User: The target is an HtaA domain-containing protein from Actinomycetes, possibly a single domain of it: MTENSNPTILSWSVKESLLQYVRALGEISYASGLVELGDELVWPLASDHHDADGVRIAEFSGAIHLRAHDGLLDIVIADPEVRVNETQGQLSVRTALDAPERVVIATLDGIESSASVLRAEVQVTAAGSAVFGANYPSGTRLSPLTIGSDRN

The starting design is a 91-residue minibinder: HRKTKHFIVEAGEVLPPEVERDLKRAIELLAAHAGMTPDQYMDMMYRKAEEDPLMIVDVLDENGEEVGVFVIIKAKDGKIYYDVVLFLPEN

Predicted structure:
């Protein structure tokens, strides 16, 4: 057994402006271990390894369900997976609790790494915009993400 | 936490002056980022609402900062609504 340390988590609020909108007039629910801590969503780690090319593959569990306007807005984001190296990465999610398929909803840039923490800026893809029921222009940012074990 | 202002209005509704001002400003920002006049932008959004009953768009200021969320809704009654959240400046 290694020495007890803080568990690795993903801190990622999806798209903060969208969450603020849904909080005002709709419902948000969390499942599969996702919790809201302050203003951030915390996704528990499911697996974390490097492939033969040195790409980090970190899978997280959790689901958020956004509902508004009698179900016209009905979005599920589940089980985020980050594939990242020193300079670039991608973020994929499941878009339903039972879905076997992932959608790459964003690319990662502005990657900053230390021994215990990785931080990245998150830019939505066209597929990600569609998942949100939105018409986001190219370069639109989702909430930044942090993968780490530091709880300062 | 930024404070927010929230309103929902029916398209074509006669509005209180403060709501009308805020709605107009939001549309002006949306139109500017799309390279359109406000009238052109709203005509486009009206046509999109016929195809998709809900559409979410970010409201960005001149510097590209998110200052709100604008949602166009075609409700089951056939009416179009604008549902807007604006993020207020820090004091």
């Amino acid at each position: 057994m290694t020495e007890n340390s803080n568990p690795t988590i993903l801190s990622w609020s999806v798209k903060e402006s969208l969450l603020q909108y849904v909080r005002a007039l709709g419902e948000i629910s969390y499942a599969s271990g996702l919790v809201e801590l302050g203003d951030e969503l915390v996704w528990p780690l499911a697996s974390d390894h490097h492939d033969a090319d040195g790409v980090r593959i970190a899978e997280f569990s959790g689901a958020i369900h956004l509902r508004a306007h009698d179900g016209l807005l009905d979005i599920v984001i589940a089980d985020p997976e980050v594939r990242v190296n020193e300079t670039q990465g991608q973020l994929s999610v499941r878009t339903a609790l039972d879905a076997p398929e992932r959608v790459v909803i964003a690319t990662l840039d502005g990657i900053e790494s230390s021994a215990s923490v990785l931080r990245a800026e998150v830019q939505v893809t066209a597929a990600g915009s569609a998942v949100f029921g939105a018409n986001y222009p190219s370069g639109t940012r989702l909430s930044p993400l942090t993968i780490g074990s530091d709880r300062n | 936490h930024r404070k927010t202002k929230h309103f929902i209005v029916e398209a074509g509704e006669v509005l209180p002056p403060e709501v009308e001002r805020d709605l107009k400003r939001a549309i002006e920002l949306l139109a500017a980022h799309a390279g359109m006049t406000p009238d052109q932008y709203m005509d486009m959004m009206y046509r999109k609402a016929e195809e998709d009953p809900l559409m979410i768009v970010d409201v960005l200021d001149e510097n590209g900062e998110e200052v709100g969320v604008f949602v166009i809704i075609k409700a089951k009654d056939g009416k179009i609504y604008y549902d807007v959240v604006l993020f207020l400046p820090e004091n």

Where do they meet?

Reply: The binder's strands lie against a helical stretch of the target bearing S17, Q20, Y21 and L25, and against target H69, L72 and L73. Its second strand also forms backbone hydrogen bonds with the target loop spanning G133 to Y136, and two acidic binder residues pair with target K15. All structures and binding effects described here are predicted, not measured.

User: Binder I8, on the first strand, only grazes target H69. What does I8V do?

Reply: Predicted affinity is about level with the parent, meaning the best design so far, so the mutation is not kept. V8 has no steady target contact, while binder H1 gains a hydrogen bond to target R23. The missing methyl group seems to matter little.

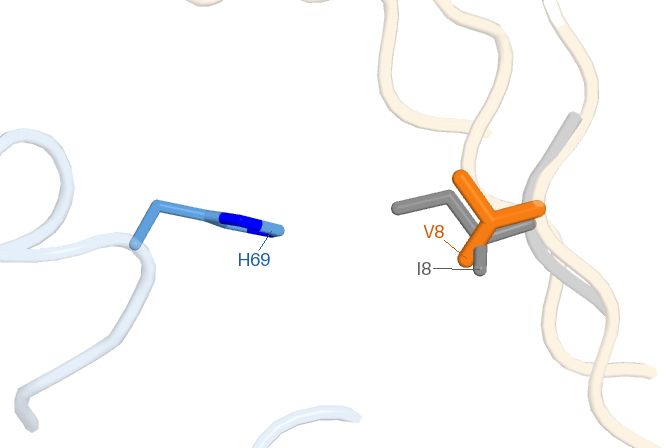
I8V near target H69, with the old side chain gray, the new one orange and target residues blue. Each close-up shows one of several predicted models, with close polar atoms joined by dashes; a bond that most other predictions lack is treated as absent in the text.

User: Binder L54, on the second strand, rests against target H69, L72 and L73. V69 and V85, on the third and fourth, touch target Y21, and V69 also meets target S17. What about L54S+V69Y+V85N?

Reply: This variant underperforms badly in silico, and cannot be placed reliably on the target. Making two hydrophobic contacts polar while enlarging a third plausibly disrupts the packing, but no single mutation can be blamed.

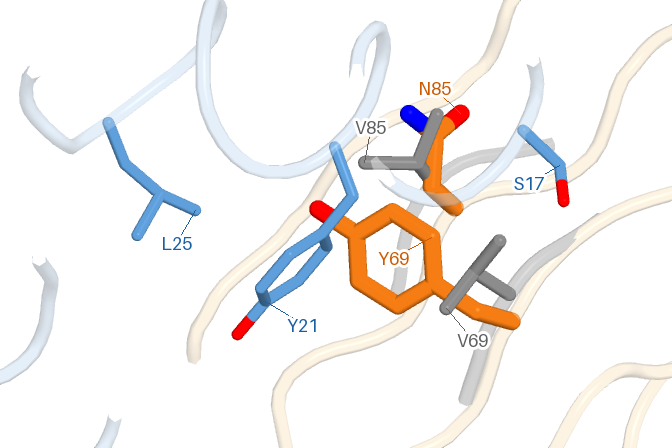
V69Y and V85N laid onto the parent's pose, beside target S17, Y21 and L25.

User: Binder I73, on the third strand, leans on target H69. How does I73Q fare?

Reply: Predicted affinity decreases. Glutamine only brushes target H69 and L72, and binder L54, I56 and D58 lose contact with target H69, A134 and Y136, respectively. A flexible amide probably supports this patch less well than a hydrophobic side chain.

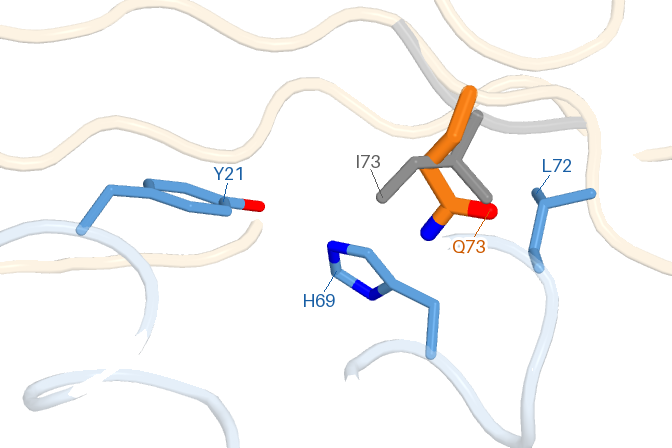
I73Q with target Y21, H69 and L72.

User: Binder H1 hydrogen-bonds to target D39, and H6, on the first strand, touches target L25. What if both change along with L54, in H1Y+H6Y+L54Q?

Reply: Predicted affinity decreases sharply, with no trustworthy bound arrangement. Both triple variants put a polar residue at binder position 54, which hints that leucine matters there, though neither isolates it.

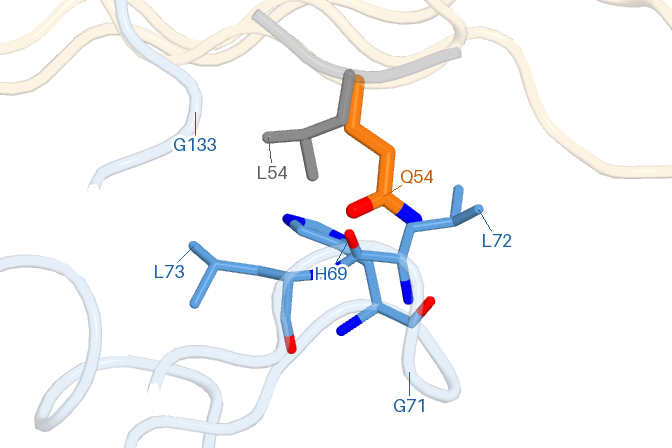
L54Q laid onto the parent's pose, among target H69, G71, L72, L73 and G133.

User: And V69A alone, trimming the valine that lies against target S17 and Y21?

Reply: It underperforms the parent in silico. Alanine still reaches target Y21 but not S17. Binder D58 gains a hydrogen bond to that serine, while binder I56 loses target A134. Valine's branches seem useful for covering the helix surface.

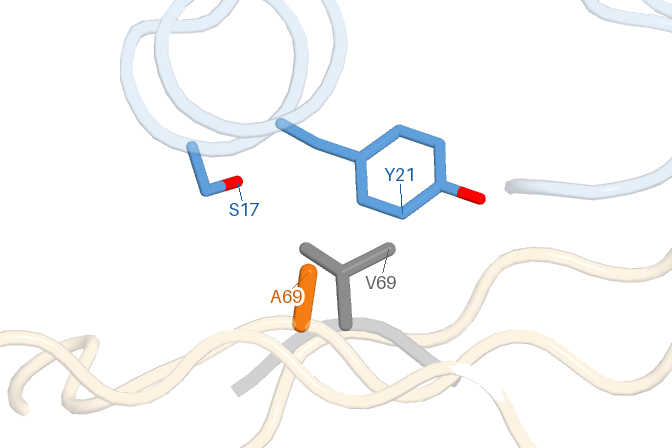
V69A beside target S17 and Y21.

User: Back at the isoleucine against target H69, what happens with I73T?

Reply: Predicted affinity decreases, although threonine keeps that contact. Binder I56 loses its packing with target A134 and its backbone bond to target N135, and binder D58 leaves target Y136. As with glutamine, a more polar residue here may unsettle the neighbouring strand.

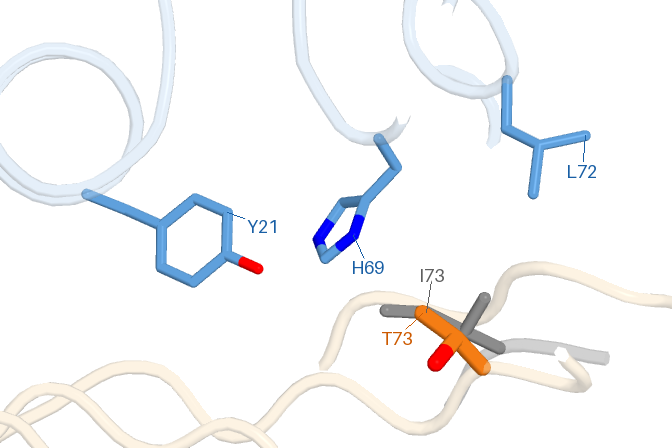
I73T with target Y21, H69 and L72.

User: Binder D58, on the second strand, forms a salt bridge with target K15 and touches target Y136. What does D58T give?

Reply: The variant underperforms in silico. Threonine stays against Y136 but has no charge to offer the lysine, so the lost salt bridge is the likely cost.

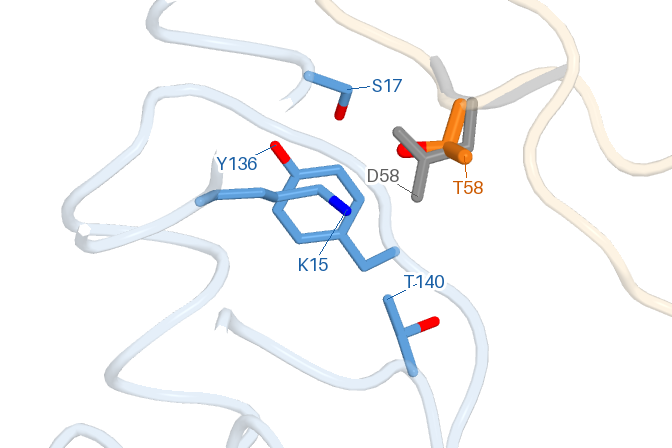
D58T with target K15, S17, Y136 and T140.

User: Binder E66, in a loop, also pairs with target K15 and hydrogen-bonds to target S17. How about E66Q?

Reply: Here too, predicted affinity decreases. Glutamine touches S17 and keeps the hydrogen bond, but the salt bridge disappears. Since the two side chains are nearly the same shape, this points to charge as the important property.

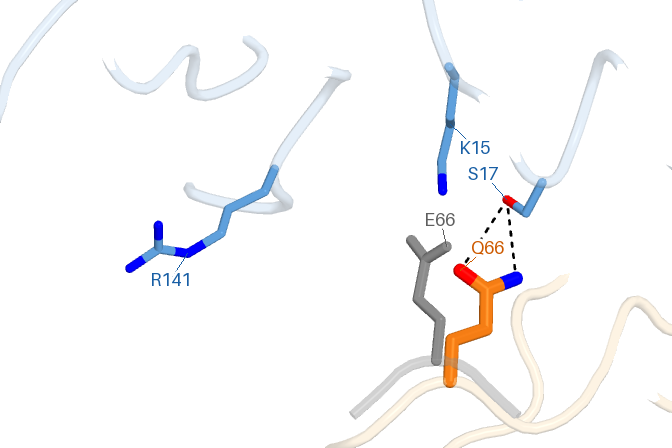
E66Q with target K15, S17 and R141.

User: Binder I56, on the second strand, contacts target L73 and A134, and its backbone pairs with target G133 and N135. What follows from I56Y?

Reply: It underperforms in silico. Tyrosine hydrogen-bonds to target S17 and the backbone of target L18, and lies against target L18, A134 and Y136. However, the original backbone pairing is gone, and contacts shift around binder D58 and E66. The large ring probably pushes the strand away from the target loop, at a cost its new contacts do not repay.

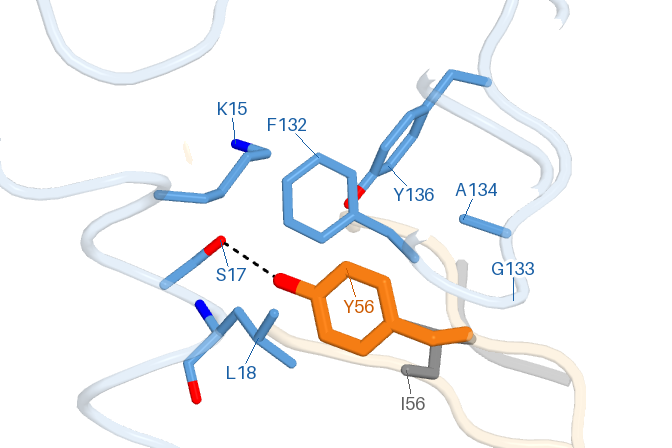
I56Y among target K15, S17, L18, G133, A134 and Y136.

User: Binder K74, on the third strand, hardly reaches target L72. What does K74F do?

Reply: Predicted affinity decreases. Phenylalanine finds no lasting partner. Binder R2 and D58 gain hydrogen bonds, but binder P53 loses target L72, L54 loses target H69, and I56 loses its backbone bond to target N135. The effect appears indirect.

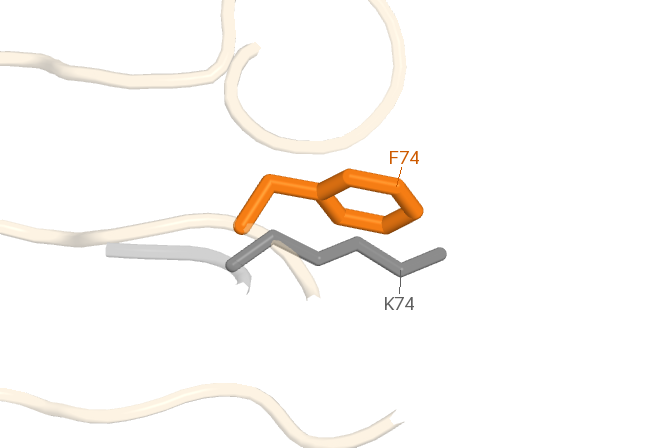
K74F, with no target residue close enough to draw.

User: Binder D52 sits in a loop with no stable target contact. What about D52R?

Reply: This variant outperforms the parent in silico and takes its place. Arginine hydrogen-bonds to target N135 and the backbone of target G133. Nearby, binder I56 shifts its packing from target A134 to N135, D58 bonds to target S17, and L54 loses target L73. The long side chain, rich in hydrogen-bond donors, apparently spans a gap that aspartate cannot.

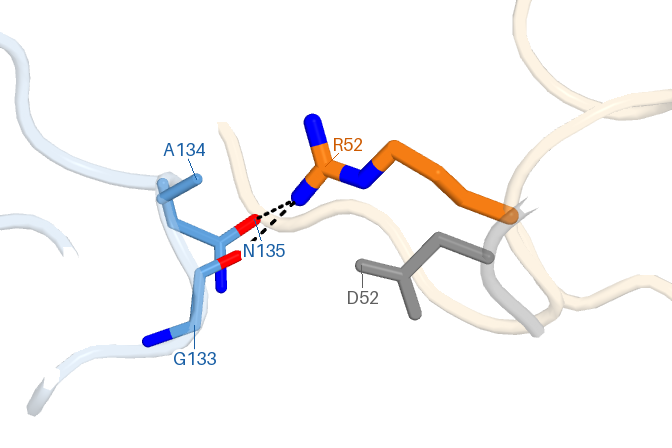
D52R beside target G133, A134 and N135.

User: With R52 in place, what does V71A do to a third-strand valine touching target Y21?

Reply: Predicted affinity is essentially unchanged, and the parent stays. Alanine still meets Y21, binder D83 loses its contacts with that tyrosine, and binder L54 regains target L73. Valine's extra bulk seems dispensable here.

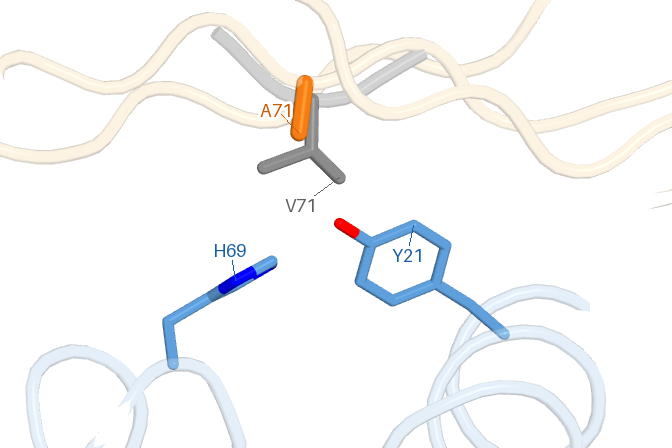
V71A with target Y21 and H69.

User: And I73L, again at the contact with target H69?

Reply: It ties with the parent in silico and is not carried forward. Leucine preserves the contact. Set beside glutamine and threonine, it suggests that this position needs a sizeable hydrophobic residue, with some freedom in branching.

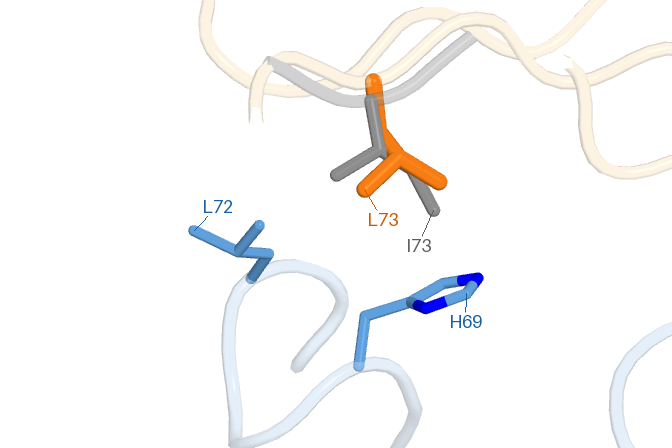
I73L beside target H69 and L72.

User: Binder R52 bonds to target N135 and the G133 backbone. How does R52Q compare?

Reply: Predicted affinity decreases. Glutamine keeps the bond to N135 but not the one to G133, suggesting that arginine's reach, and perhaps its charge, contributes.

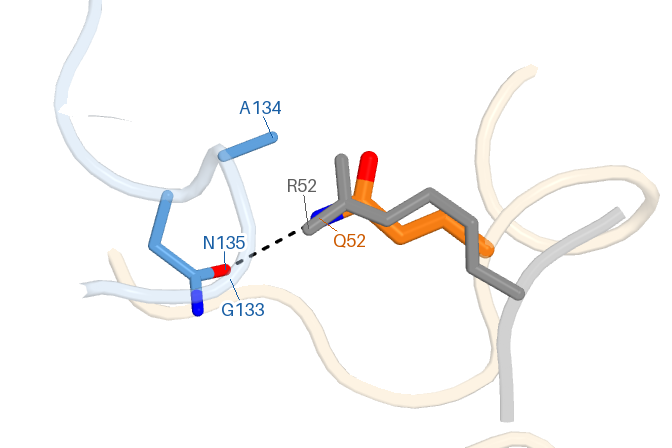
R52Q beside target G133, A134 and N135.

User: Binder D83, on the fourth strand, touches and hydrogen-bonds to both target Y21 and H69. What happens with D83A?

Reply: Predicted affinity increases greatly, making this the new parent. Alanine retains only the packing against Y21, while binder I8, R52 and L54 gain contacts with target L25, A134 and L73, respectively. Burying a carboxylate strips away its water, and the hydrogen bonds may not have covered that penalty. A small nonpolar residue probably also lets the surfaces settle closer.

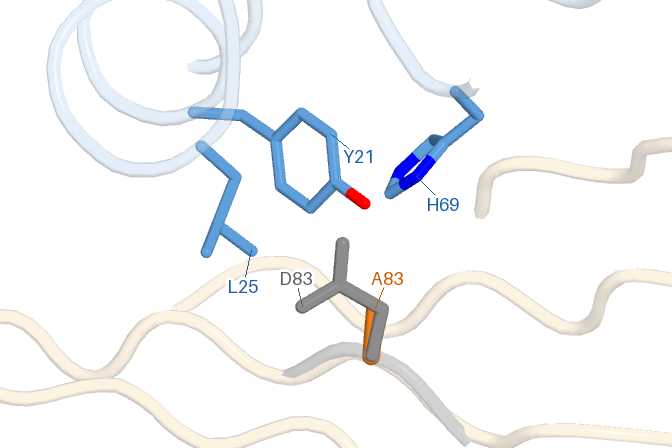
D83A with target Y21, L25 and H69.

User: Binder H6 now touches target A24 and L25, M55 on the second strand skims target N135, and V71 still meets target Y21. What about H6S+M55H+V71A?

Reply: The combination outperforms the parent in silico, and all three mutations are kept. S6 touches target L25, H55 only skims target N135, and A71 stays on target Y21. Binder R52 adds a bond to the backbone of target A134, and binder I56 reaches Y21. Smaller side chains may allow a closer fit, but the credit cannot be assigned, and V71A alone is neutral in an earlier parent.

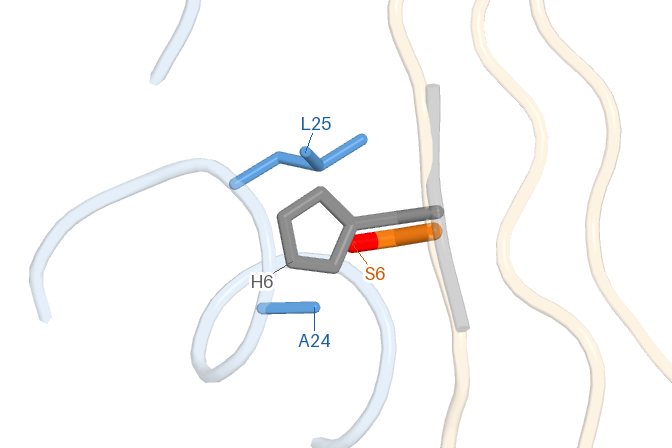
H6S beside target A24 and L25.

User: Binder H1 now bonds to target D39 through its backbone. What does H1N change?

Reply: Predicted affinity holds steady, so histidine remains. Asparagine makes the same backbone bond, which presumably depends little on the side chain.

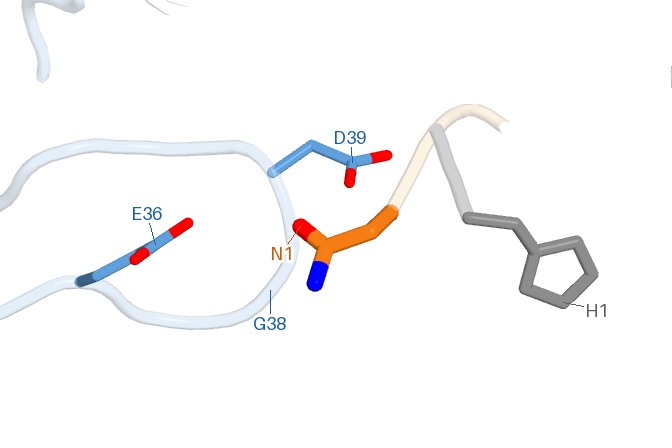
H1N near target E36, G38 and D39.

User: Binder I8 rests against target L25 in this parent. How does I8V fare here?

Reply: The variant roughly matches the parent in silico and is not adopted. Valine also reaches L25, so either branched side chain seems adequate.

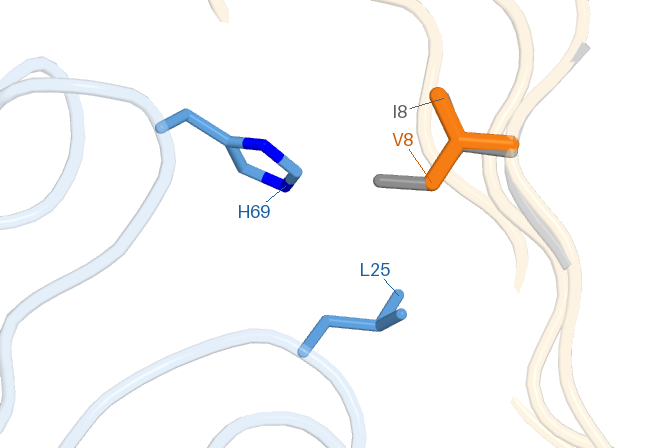
I8V with target L25 and H69.

User: Which design is best overall?

Reply: It carries H6S+D52R+M55H+V71A+D83A, far outperforms the start in silico, and has a confidently predicted interface. Its sequence is: HRKTKSFIVEAGEVLPPEVERDLKRAIELLAAHAGMTPDQYMDMMYRKAEERPLHIVDVLDENGEEVGVFAIIKAKDGKIYYAVVLFLPEN

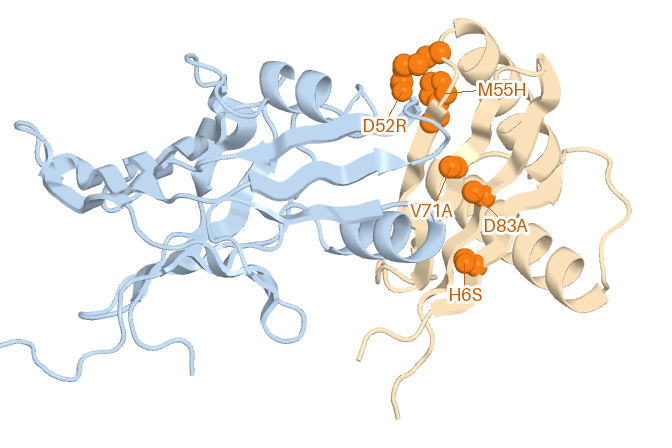
The final complex, with the target pale blue, the binder pale orange and side chains that differ from the start as orange spheres.

User: What does this target want from a binder?

Reply: The predictions favor a nonpolar face over target Y21, above all with alanine rather than aspartate at binder position 83. Valine is preferred to alanine at binder position 69, while 71 accepts either. Against target H69, they favor isoleucine or leucine at binder position 73, and probably leucine at 54, though that evidence comes only from combined mutations.

Around this patch, they favor acidic residues at binder positions 58 and 66 for target K15, and arginine at 52 for the target loop from G133 to N135. Isoleucine at binder position 56 suits that same loop, and positions 1 and 8 tolerate the modest changes tried.

On the binder, they argue against polar residues at 73, neutralizing either acid, tyrosine at 56 and phenylalanine at 74. Hydrogen bonds alone are a poor reason to keep a charged side chain within the nonpolar face.